Side-chain swaps in a minibinder against the trigger factor PPIase domain

The target is the FKBP-type PPIase domain of trigger factor from Alcanivorax borkumensis.

Target sequence: GDRVNIDFKGLKDGEAFEGGTAEGQNLELGSGQMIPGFEDGIVGMKAGEEKDIDVTFPEDYQSEDLKGQAVVFHIKVNKVEGKALP

Starting binder sequence: SMEKAYKRIKKYVEKHNPHLLQAIISLNSMQEILEKIREIERKGLSSKKARKRLRRLRRRFLENEIAVKLIFERNPKLKRKYSDRLEALEKAYQ

Predicted starting complex, target first:
Amino acid sequence: GDRVNIDFKGLKDGEAFEGGTAEGQNLELGSGQMIPGFEDGIVGMKAGEEKDIDVTFPEDYQSEDLKGQAVVFHIKVNKVEGKALP
Amino acid sequence: SMEKAYKRIKKYVEKHNPHLLQAIISLNSMQEILEKIREIERKGLSSKKARKRLRRLRRRFLENEIAVKLIFERNPKLKRKYSDRLEALEKAYQ
């Protein structure tokens, strides 16, 4: 998969949640090791594009504040880099 | 207790094999928690309410640290990429 550099901001009930905001994060798409729905929501985005992605944390997630919670990640793609190796 | 937290988090990690996003959230949480701890300490707050808040913040810091370490044990690529950040946070916490 492609590599992307993204900013993300996670919102629970419209408010930023602890740990859910980051800038300049380098991600390799297609790894299969993301929370379900997050990676799929980013596929096909172009540099400069922004999108909201719905994510639900597992009921047994380690954080008491986040387990079982439906959140929205606001994603901005800063850069899209080349490609995965063949 | 921290033993209960460790067992709970270990079960979660073994079941779900969490990865990049979850490690980043936990590392970010550790950083934000440290900033909150430093703010309380800088203001010199020592009330019963402030001490209770500090205990909760420290517990949450340690729980996130446990999660990150357990994720790294199962994900060597993530460990190689993010160990320096974890070490810096641990050093700043002490």

All structures here are predicted, and every statement about binding is computed from them rather than measured.

The predicted binding verdict for Ile24Met in the binder is no real change. Ile24, in helix 2, rests against target Phe8. The longer methionine keeps this contact and reaches target Gln25, while binder Lys81 loses its hydrogen bond to the backbone of target Asn26. Either hydrophobic side chain appears adequate, and the starting design remains the baseline.

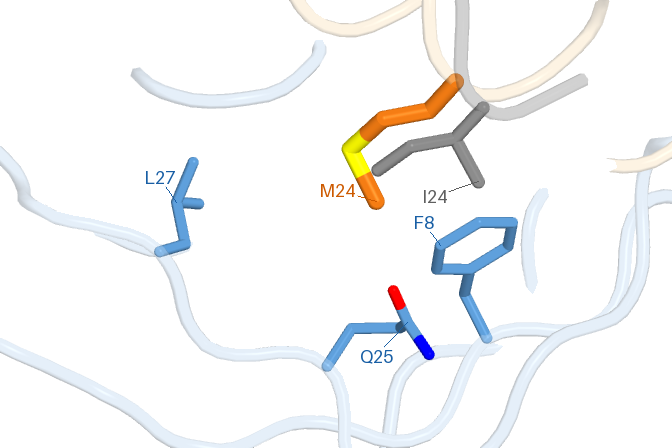
Ile24Met near target Phe8, Gln25 and Leu27, with the old side chain in gray, the new one in orange and target residues in blue. The close-ups each come from a single predicted structure, whose polar contacts are dashed; the text follows the consensus of the predictions, so the two can differ.

In silico, Glu32Ser should raise affinity for the target. Glu32, in helix 2, lies against target Glu18 and hydrogen bonds to the backbone of target Gly19. Serine gives up that bond but forms one with Glu18, so the benefit plausibly comes from replacing a like charge with a small hydrogen-bond donor. Binder Leu21 also takes over from His19 in contacting target Met34, and binder Ser29 loses a bond to the Glu18 backbone. This design becomes the baseline.

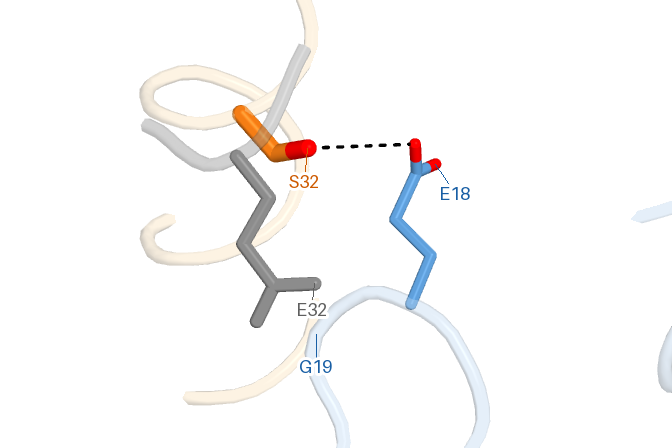
Glu32Ser with target Glu18 and Gly19.

Under Pro18Asp, predicted binding is better. Binder Pro18, in the loop before helix 2, has no lasting contact with the target, whereas aspartate sits against target Met34 and Ile35. Binder Arg8 gains a salt bridge to target Glu64 and a bond to the backbone of target Gln62, although binder His16 and His19 lose some contacts. Aspartate is an unusual partner for hydrophobic residues, so it may act by settling the start of the helix. The swap is carried forward.

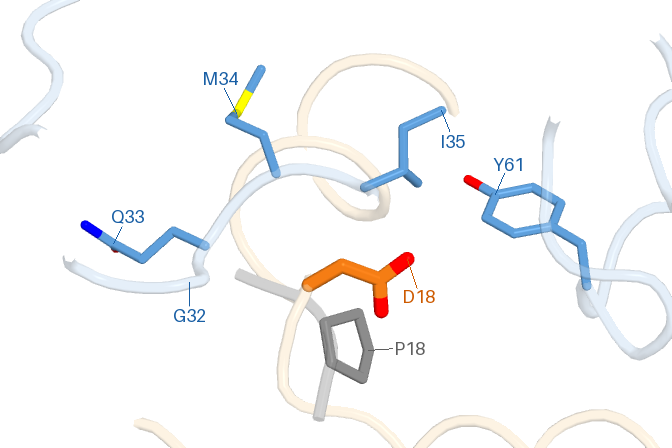
Pro18Asp with target Gly32, Gln33, Met34, Ile35 and Tyr61.

What Asn17Ser does to modelled binding, relative to the baseline, is essentially nothing. Asn17, in the same binder loop, only grazes target Gly32 and Gln33. Serine hydrogen bonds to the Gly32 backbone, but a bond at the rim may be worth little more than the water it displaces. The swap is not kept.

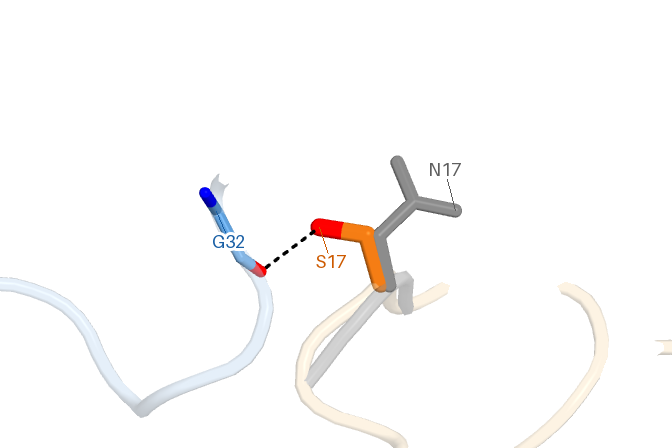
Asn17Ser with target Gly32.

The short version for Arg8Lys is likely no change in predicted binding. Arg8, in helix 1, bonds to the backbone of target Gln62 and pairs with target Glu64. Lysine keeps the salt bridge, loses the backbone bond and approaches the like charge of target Lys67. Binder Asn64 gains a bond to Gln62, which may compensate. Arginine stays.

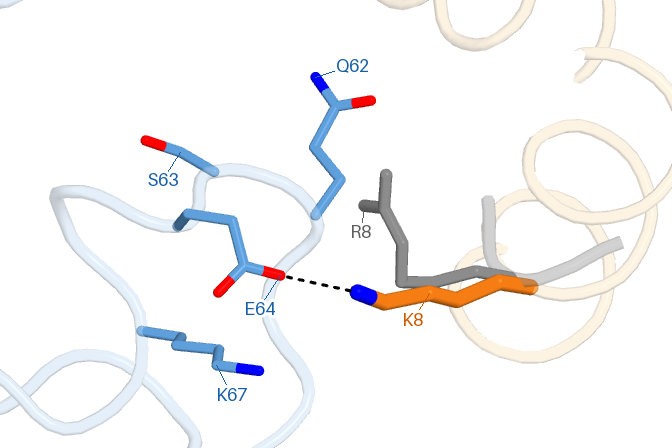
Arg8Lys with target Gln62, Ser63, Glu64 and Lys67.

For Gln22Leu/Ile71Val/Arg80Glu, the computed verdict is improved binding. Binder position 22, in helix 2, contacts target Tyr61 before and after, and leucine offers that ring a more hydrophobic partner. Positions 71 and 80, in helices 3 and 4, stay clear of the target. Elsewhere, binder Ser32 and Asn64 bond to target Glu18 and Gln62 respectively, while binder Arg8 loses its salt bridge. Leu22 is the only direct contact among the swaps, but its contribution is not isolated. All three enter the baseline.

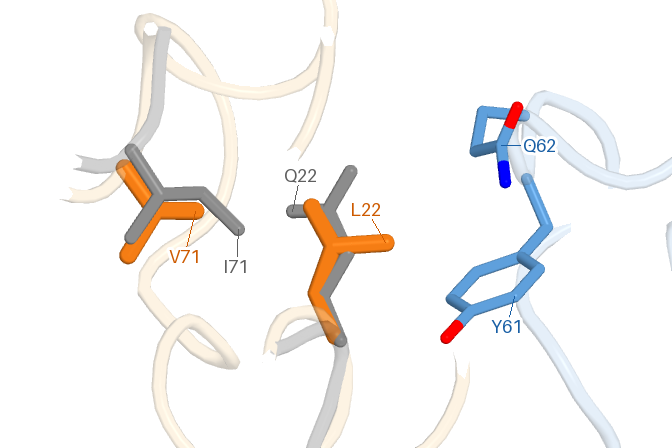
Gln22Leu and Ile71Val, with target Tyr61 and Gln62.

In silico, Asn17Ser on this new baseline should not alter affinity. Serine again turns a glancing loop contact into a hydrogen bond with the backbone of target Gly32, and nothing else shifts. That bond seems dispensable, and Asn17 is retained.

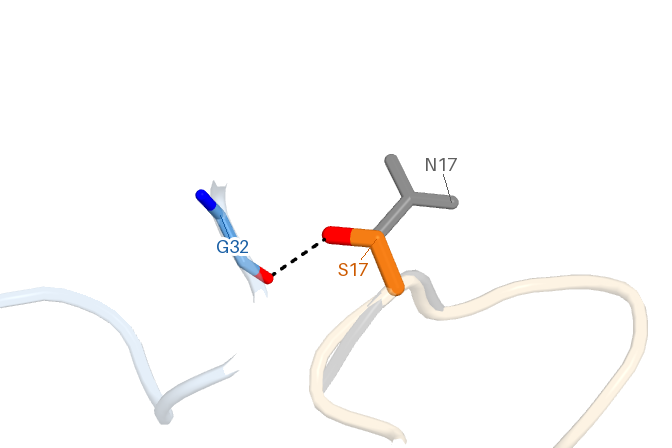
Asn17Ser beside target Gly32.

Under Asn28Ala/Ser29Asp/Asn64Val, predicted binding is far worse. In the baseline, Asn28 in helix 2 bonds to the backbone of target Gly19 and Thr21, its neighbor Ser29 touches target Glu18, and Asn64 in helix 3 bonds to target Gln62. The variant cannot be placed reliably on the target, so its contacts are unknown. Alanine and valine side chains cannot hydrogen bond, and aspartate would bring a negative charge next to Glu18. Any of these could contribute, and the design is discarded.

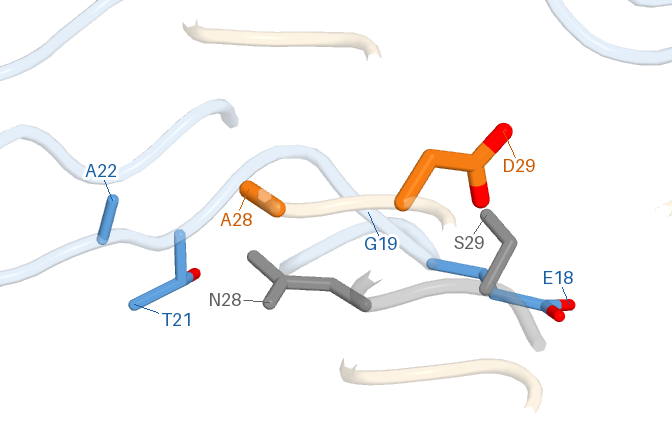
Asn28Ala and Ser29Asp with target Glu18, Gly19, Thr21 and Ala22.

Relative to the baseline, Leu20Trp reduces modelled binding. Leu20, near the start of helix 2, lies against target Gln33 and Met34 and shares a main-chain hydrogen bond with Gln33. Tryptophan spreads across target Phe8, Gln25, Asn26, Leu27, Met34 and Phe38 and bonds to the Asn26 backbone, but loses the link to Gln33. Binder Leu21 also leaves target Met34. The large ring may displace the start of the helix, costing more than its added surface returns. Leucine stays.

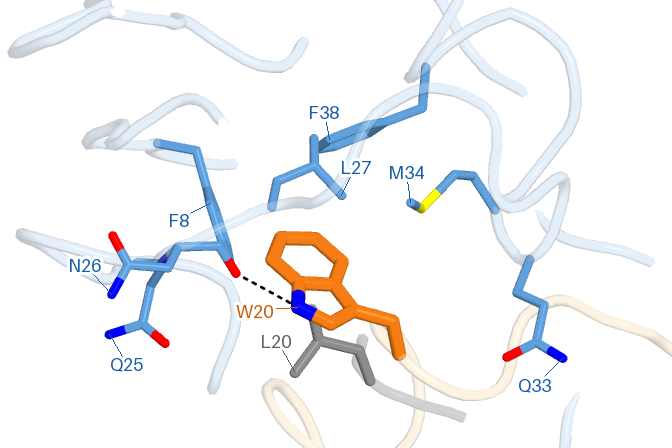
Leu20Trp with target Phe8, Gln25, Asn26, Leu27, Gln33, Met34 and Phe38.

For Tyr12His/Leu21Met/Ile33Tyr, the short version is that binding is expected to be much worse. Tyr12, in helix 1, covers target Pro58, Asp60 and Tyr61, while histidine keeps only Tyr61 and turns toward Gln62. In helix 2, Met21 trades target Phe8 for Phe38 and Phe73, and Tyr33 makes fuller contact with target Glu18. Binder Leu22 loses target Tyr61, and binder Arg60 switches its salt bridge from target Glu18 to Asp65. The damage cannot be assigned to one swap, and none is kept.

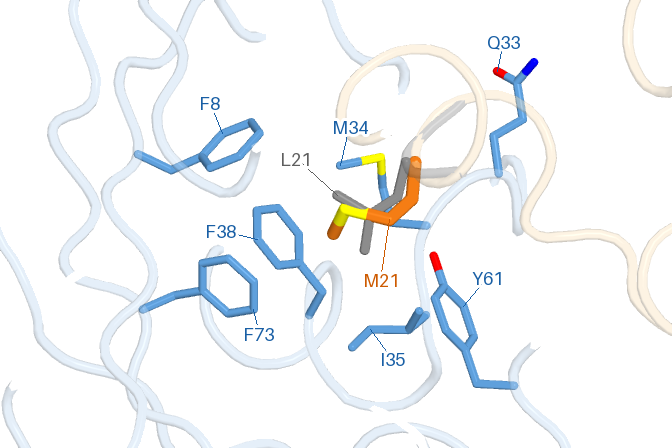
Leu21Met with target Phe8, Gln33, Met34, Ile35, Phe38, Tyr61 and Phe73.

With Glu63Asp, the predicted verdict is steady binding. Both acidic side chains, in helix 3, merely brush target Gln62, so shortening this one probably leaves the interface undisturbed. The baseline stands.

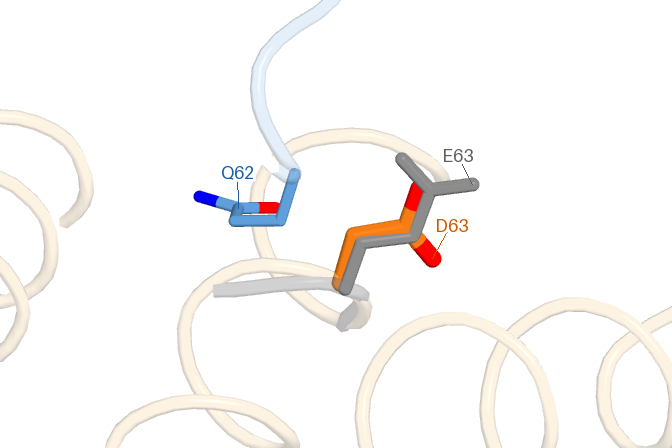
Glu63Asp with target Gln62.

In silico, Lys36Phe/Arg60Lys/Asn64Gln should lower affinity. Lys36 in helix 2 and Arg60 in helix 3 both form salt bridges with target Glu18. Lys60 keeps its bridge and adds target Asp65, and Gln64 preserves the bond to target Gln62. Phe36, however, hardly reaches Glu18, and binder Ser32 loses its bond there too. Weaker polar support for Glu18 is a plausible cause, though the swaps are not separated. The design is dropped.

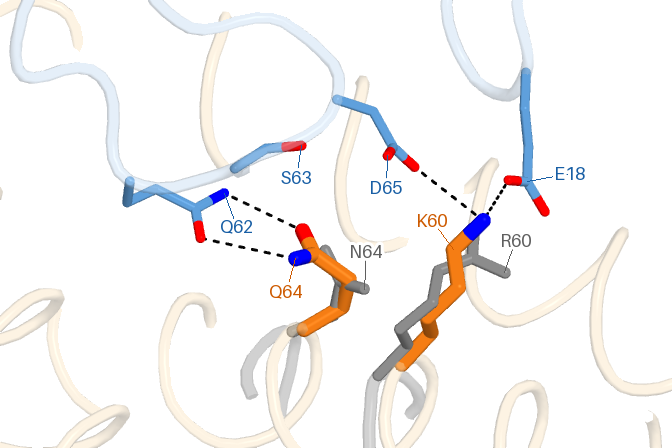
Arg60Lys and Asn64Gln with target Glu18, Gln62, Ser63 and Asp65.

Under Leu22Asp, computed binding is much worse. Aspartate replaces leucine's nonpolar contact with target Tyr61 by hydrogen bonds to Tyr61 and Gln62, and binder Asn64 loses its own bond to Gln62. Since uncharged glutamine and leucine both fit here, the likely problem is the cost of burying a charge, which the new bonds do not repay. Leu22 is retained.

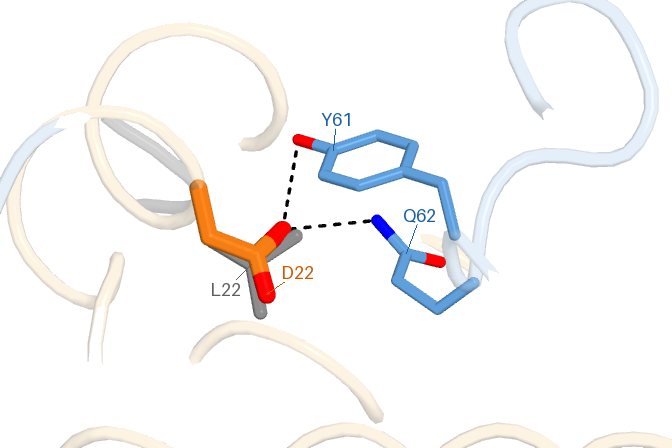
Leu22Asp with target Tyr61 and Gln62.

What Asn28Asp does to predicted binding is reduce it sharply. The bonds from binder Asn28 to the backbone of target Gly19 and Thr21 disappear, aspartate finds no stable partner, and binder Ser29 leaves target Glu18. Although similar in shape, aspartate lacks the amide that donates hydrogen bonds and adds charge near an acidic loop. A need for that amide would also fit the earlier design containing Ala28. Asparagine stays.

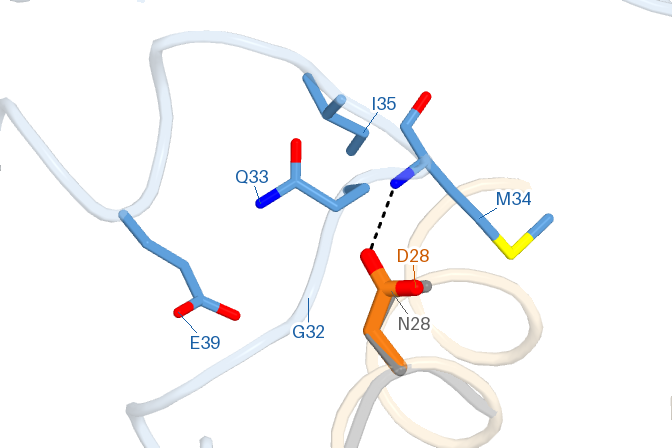
Asn28Asp, with the old binder overlaid on the new pose and target Gly32, Gln33, Met34, Ile35 and Glu39 drawn.

In short, Asn64Gln alone is predicted to leave binding about the same. The longer amide still bonds to target Gln62, which binder Tyr12 now also touches. This suggests that the loss with Lys36Phe/Arg60Lys/Asn64Gln arose mainly from the other two swaps. The baseline is unchanged.

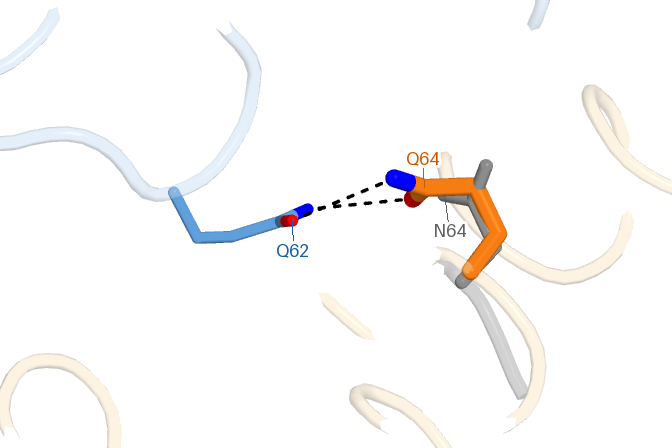
Asn64Gln with target Gln62.

The modelled verdict for Asn17Pro is steady binding. Proline skims target Gly32 and Gln33 just as asparagine does. Together with the serine designs, this points to a tolerant loop position that contributes little. The swap is not adopted.

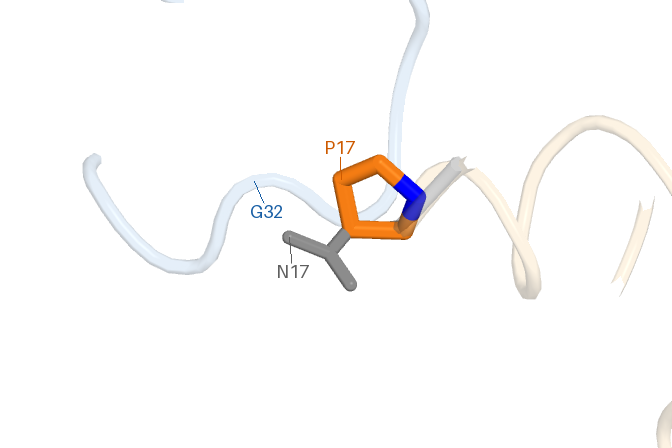
Asn17Pro with target Gly32.

In silico, Tyr12Met should lower affinity substantially. Methionine keeps target Asp60 and Tyr61 and adds Gln62, but loses Pro58, as histidine did at this position. Aromatic rings stack well against proline, and the broad tyrosine ring probably covers this target loop in a way that a flexible chain cannot. Tyr12 stays.

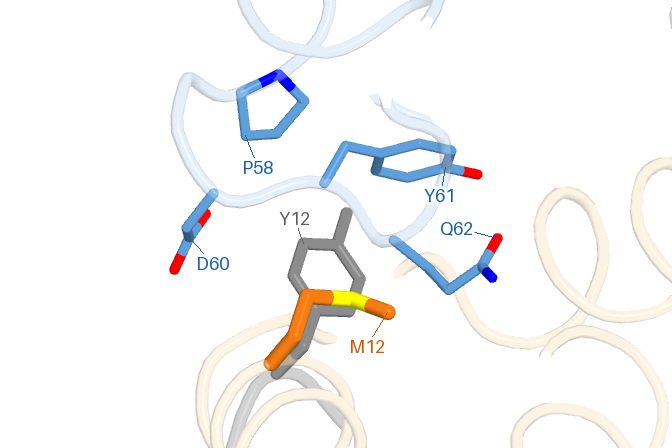
Tyr12Met with target Pro58, Asp60, Tyr61 and Gln62.

Under Arg8Ile/Tyr12Gln/Ser29Asn, predicted binding is far worse. The binder adopts a different pose. Ile8 has no persistent contact where arginine bonded to target Gln62, Gln12 leaves the Pro58 loop for the backbone of target Gly24, and Asn29 moves from target Glu18 to Asn26, Leu27 and Glu28. Losing Tyr12 may be sufficient, given the methionine result, but the other swaps could contribute. None is carried forward.

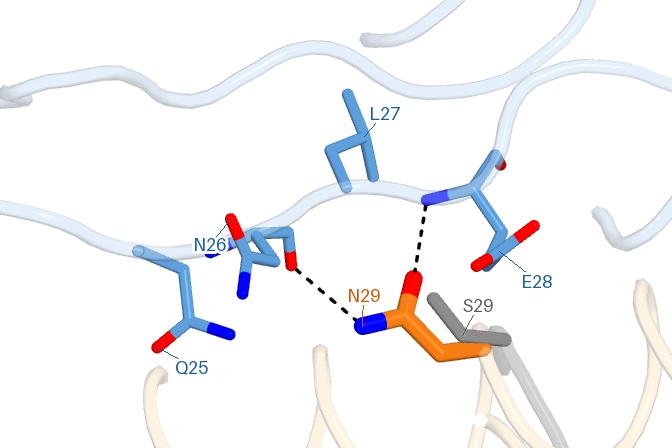
Ser29Asn, with the old binder overlaid on the new pose and target Gln25, Asn26, Leu27 and Glu28 drawn.

Relative to the baseline, Leu20Phe/Ser26Val/Lys36Arg greatly reduces expected binding. All three lie in helix 2. Phe20 keeps leucine's contacts and extends to target Asn26 and Leu27, Val26 is as marginal to target Gln62 as serine, and Arg36 keeps the salt bridge to target Glu18. These contacts do not explain the drop. Crowding at position 20 would echo the tryptophan result, but is not tested separately. The baseline stands.

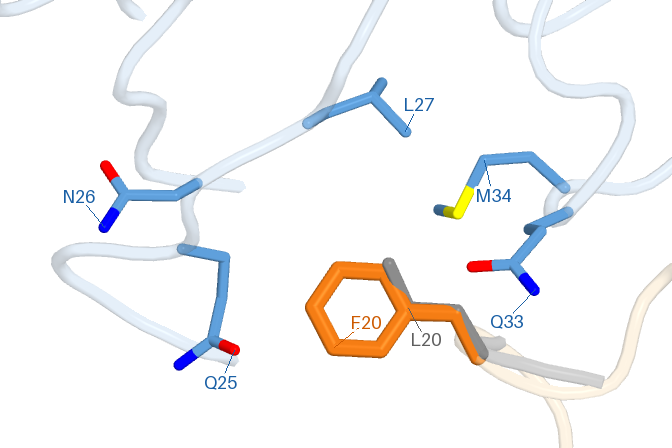
Leu20Phe with target Gln25, Asn26, Leu27, Gln33 and Met34.

The best design overall carries Pro18Asp/Gln22Leu/Glu32Ser/Ile71Val/Arg80Glu. It is predicted to bind far better than the starting design, with a confidently modelled interface.

Final binder sequence: SMEKAYKRIKKYVEKHNDHLLLAIISLNSMQSILEKIREIERKGLSSKKARKRLRRLRRRFLENEIAVKLVFERNPKLKEKYSDRLEALEKAYQ

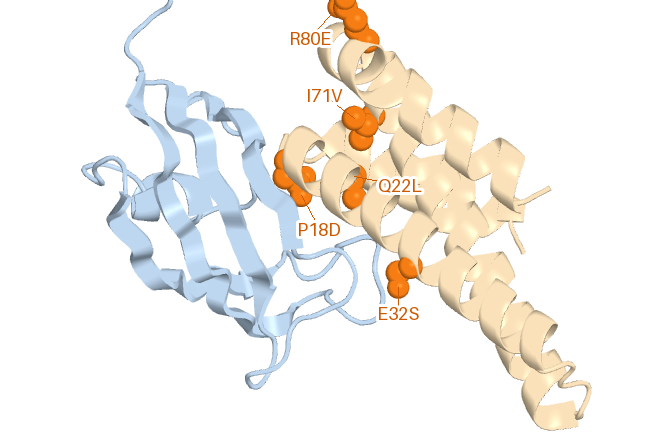
The whole final complex, with the target in pale blue, the binder in pale orange and side chains that differ from the start as orange spheres.

For this target, the predictions favor a helix with medium-sized hydrophobic side chains at its center. Binder Leu20, Leu21, Leu22, Ile24 and Ile25 together cover target Phe8, Met34, Ile35, Phe57, Tyr61 and Leu66, while the start of the helix bonds through its main chain to target Gln33, with binder Asp18 alongside. The clearest side-chain requirements are tyrosine at binder position 12, over target Pro58, Asp60 and Tyr61, and asparagine at 28, bonded to the backbone of target Gly19 and Thr21. Target Glu18 is best met by a small donor at binder position 32 and positive charges at 36 and 60. Binder positions 8, 24, 63 and 64 accept the conservative swaps tried, and 17 is permissive.

The predictions argue against bulky aromatics at binder position 20, aspartate at 22 or 28, an acid at 32 and replacement of Tyr12. Extra contacts or hydrogen bonds do not by themselves improve predicted binding, especially when they displace existing ones.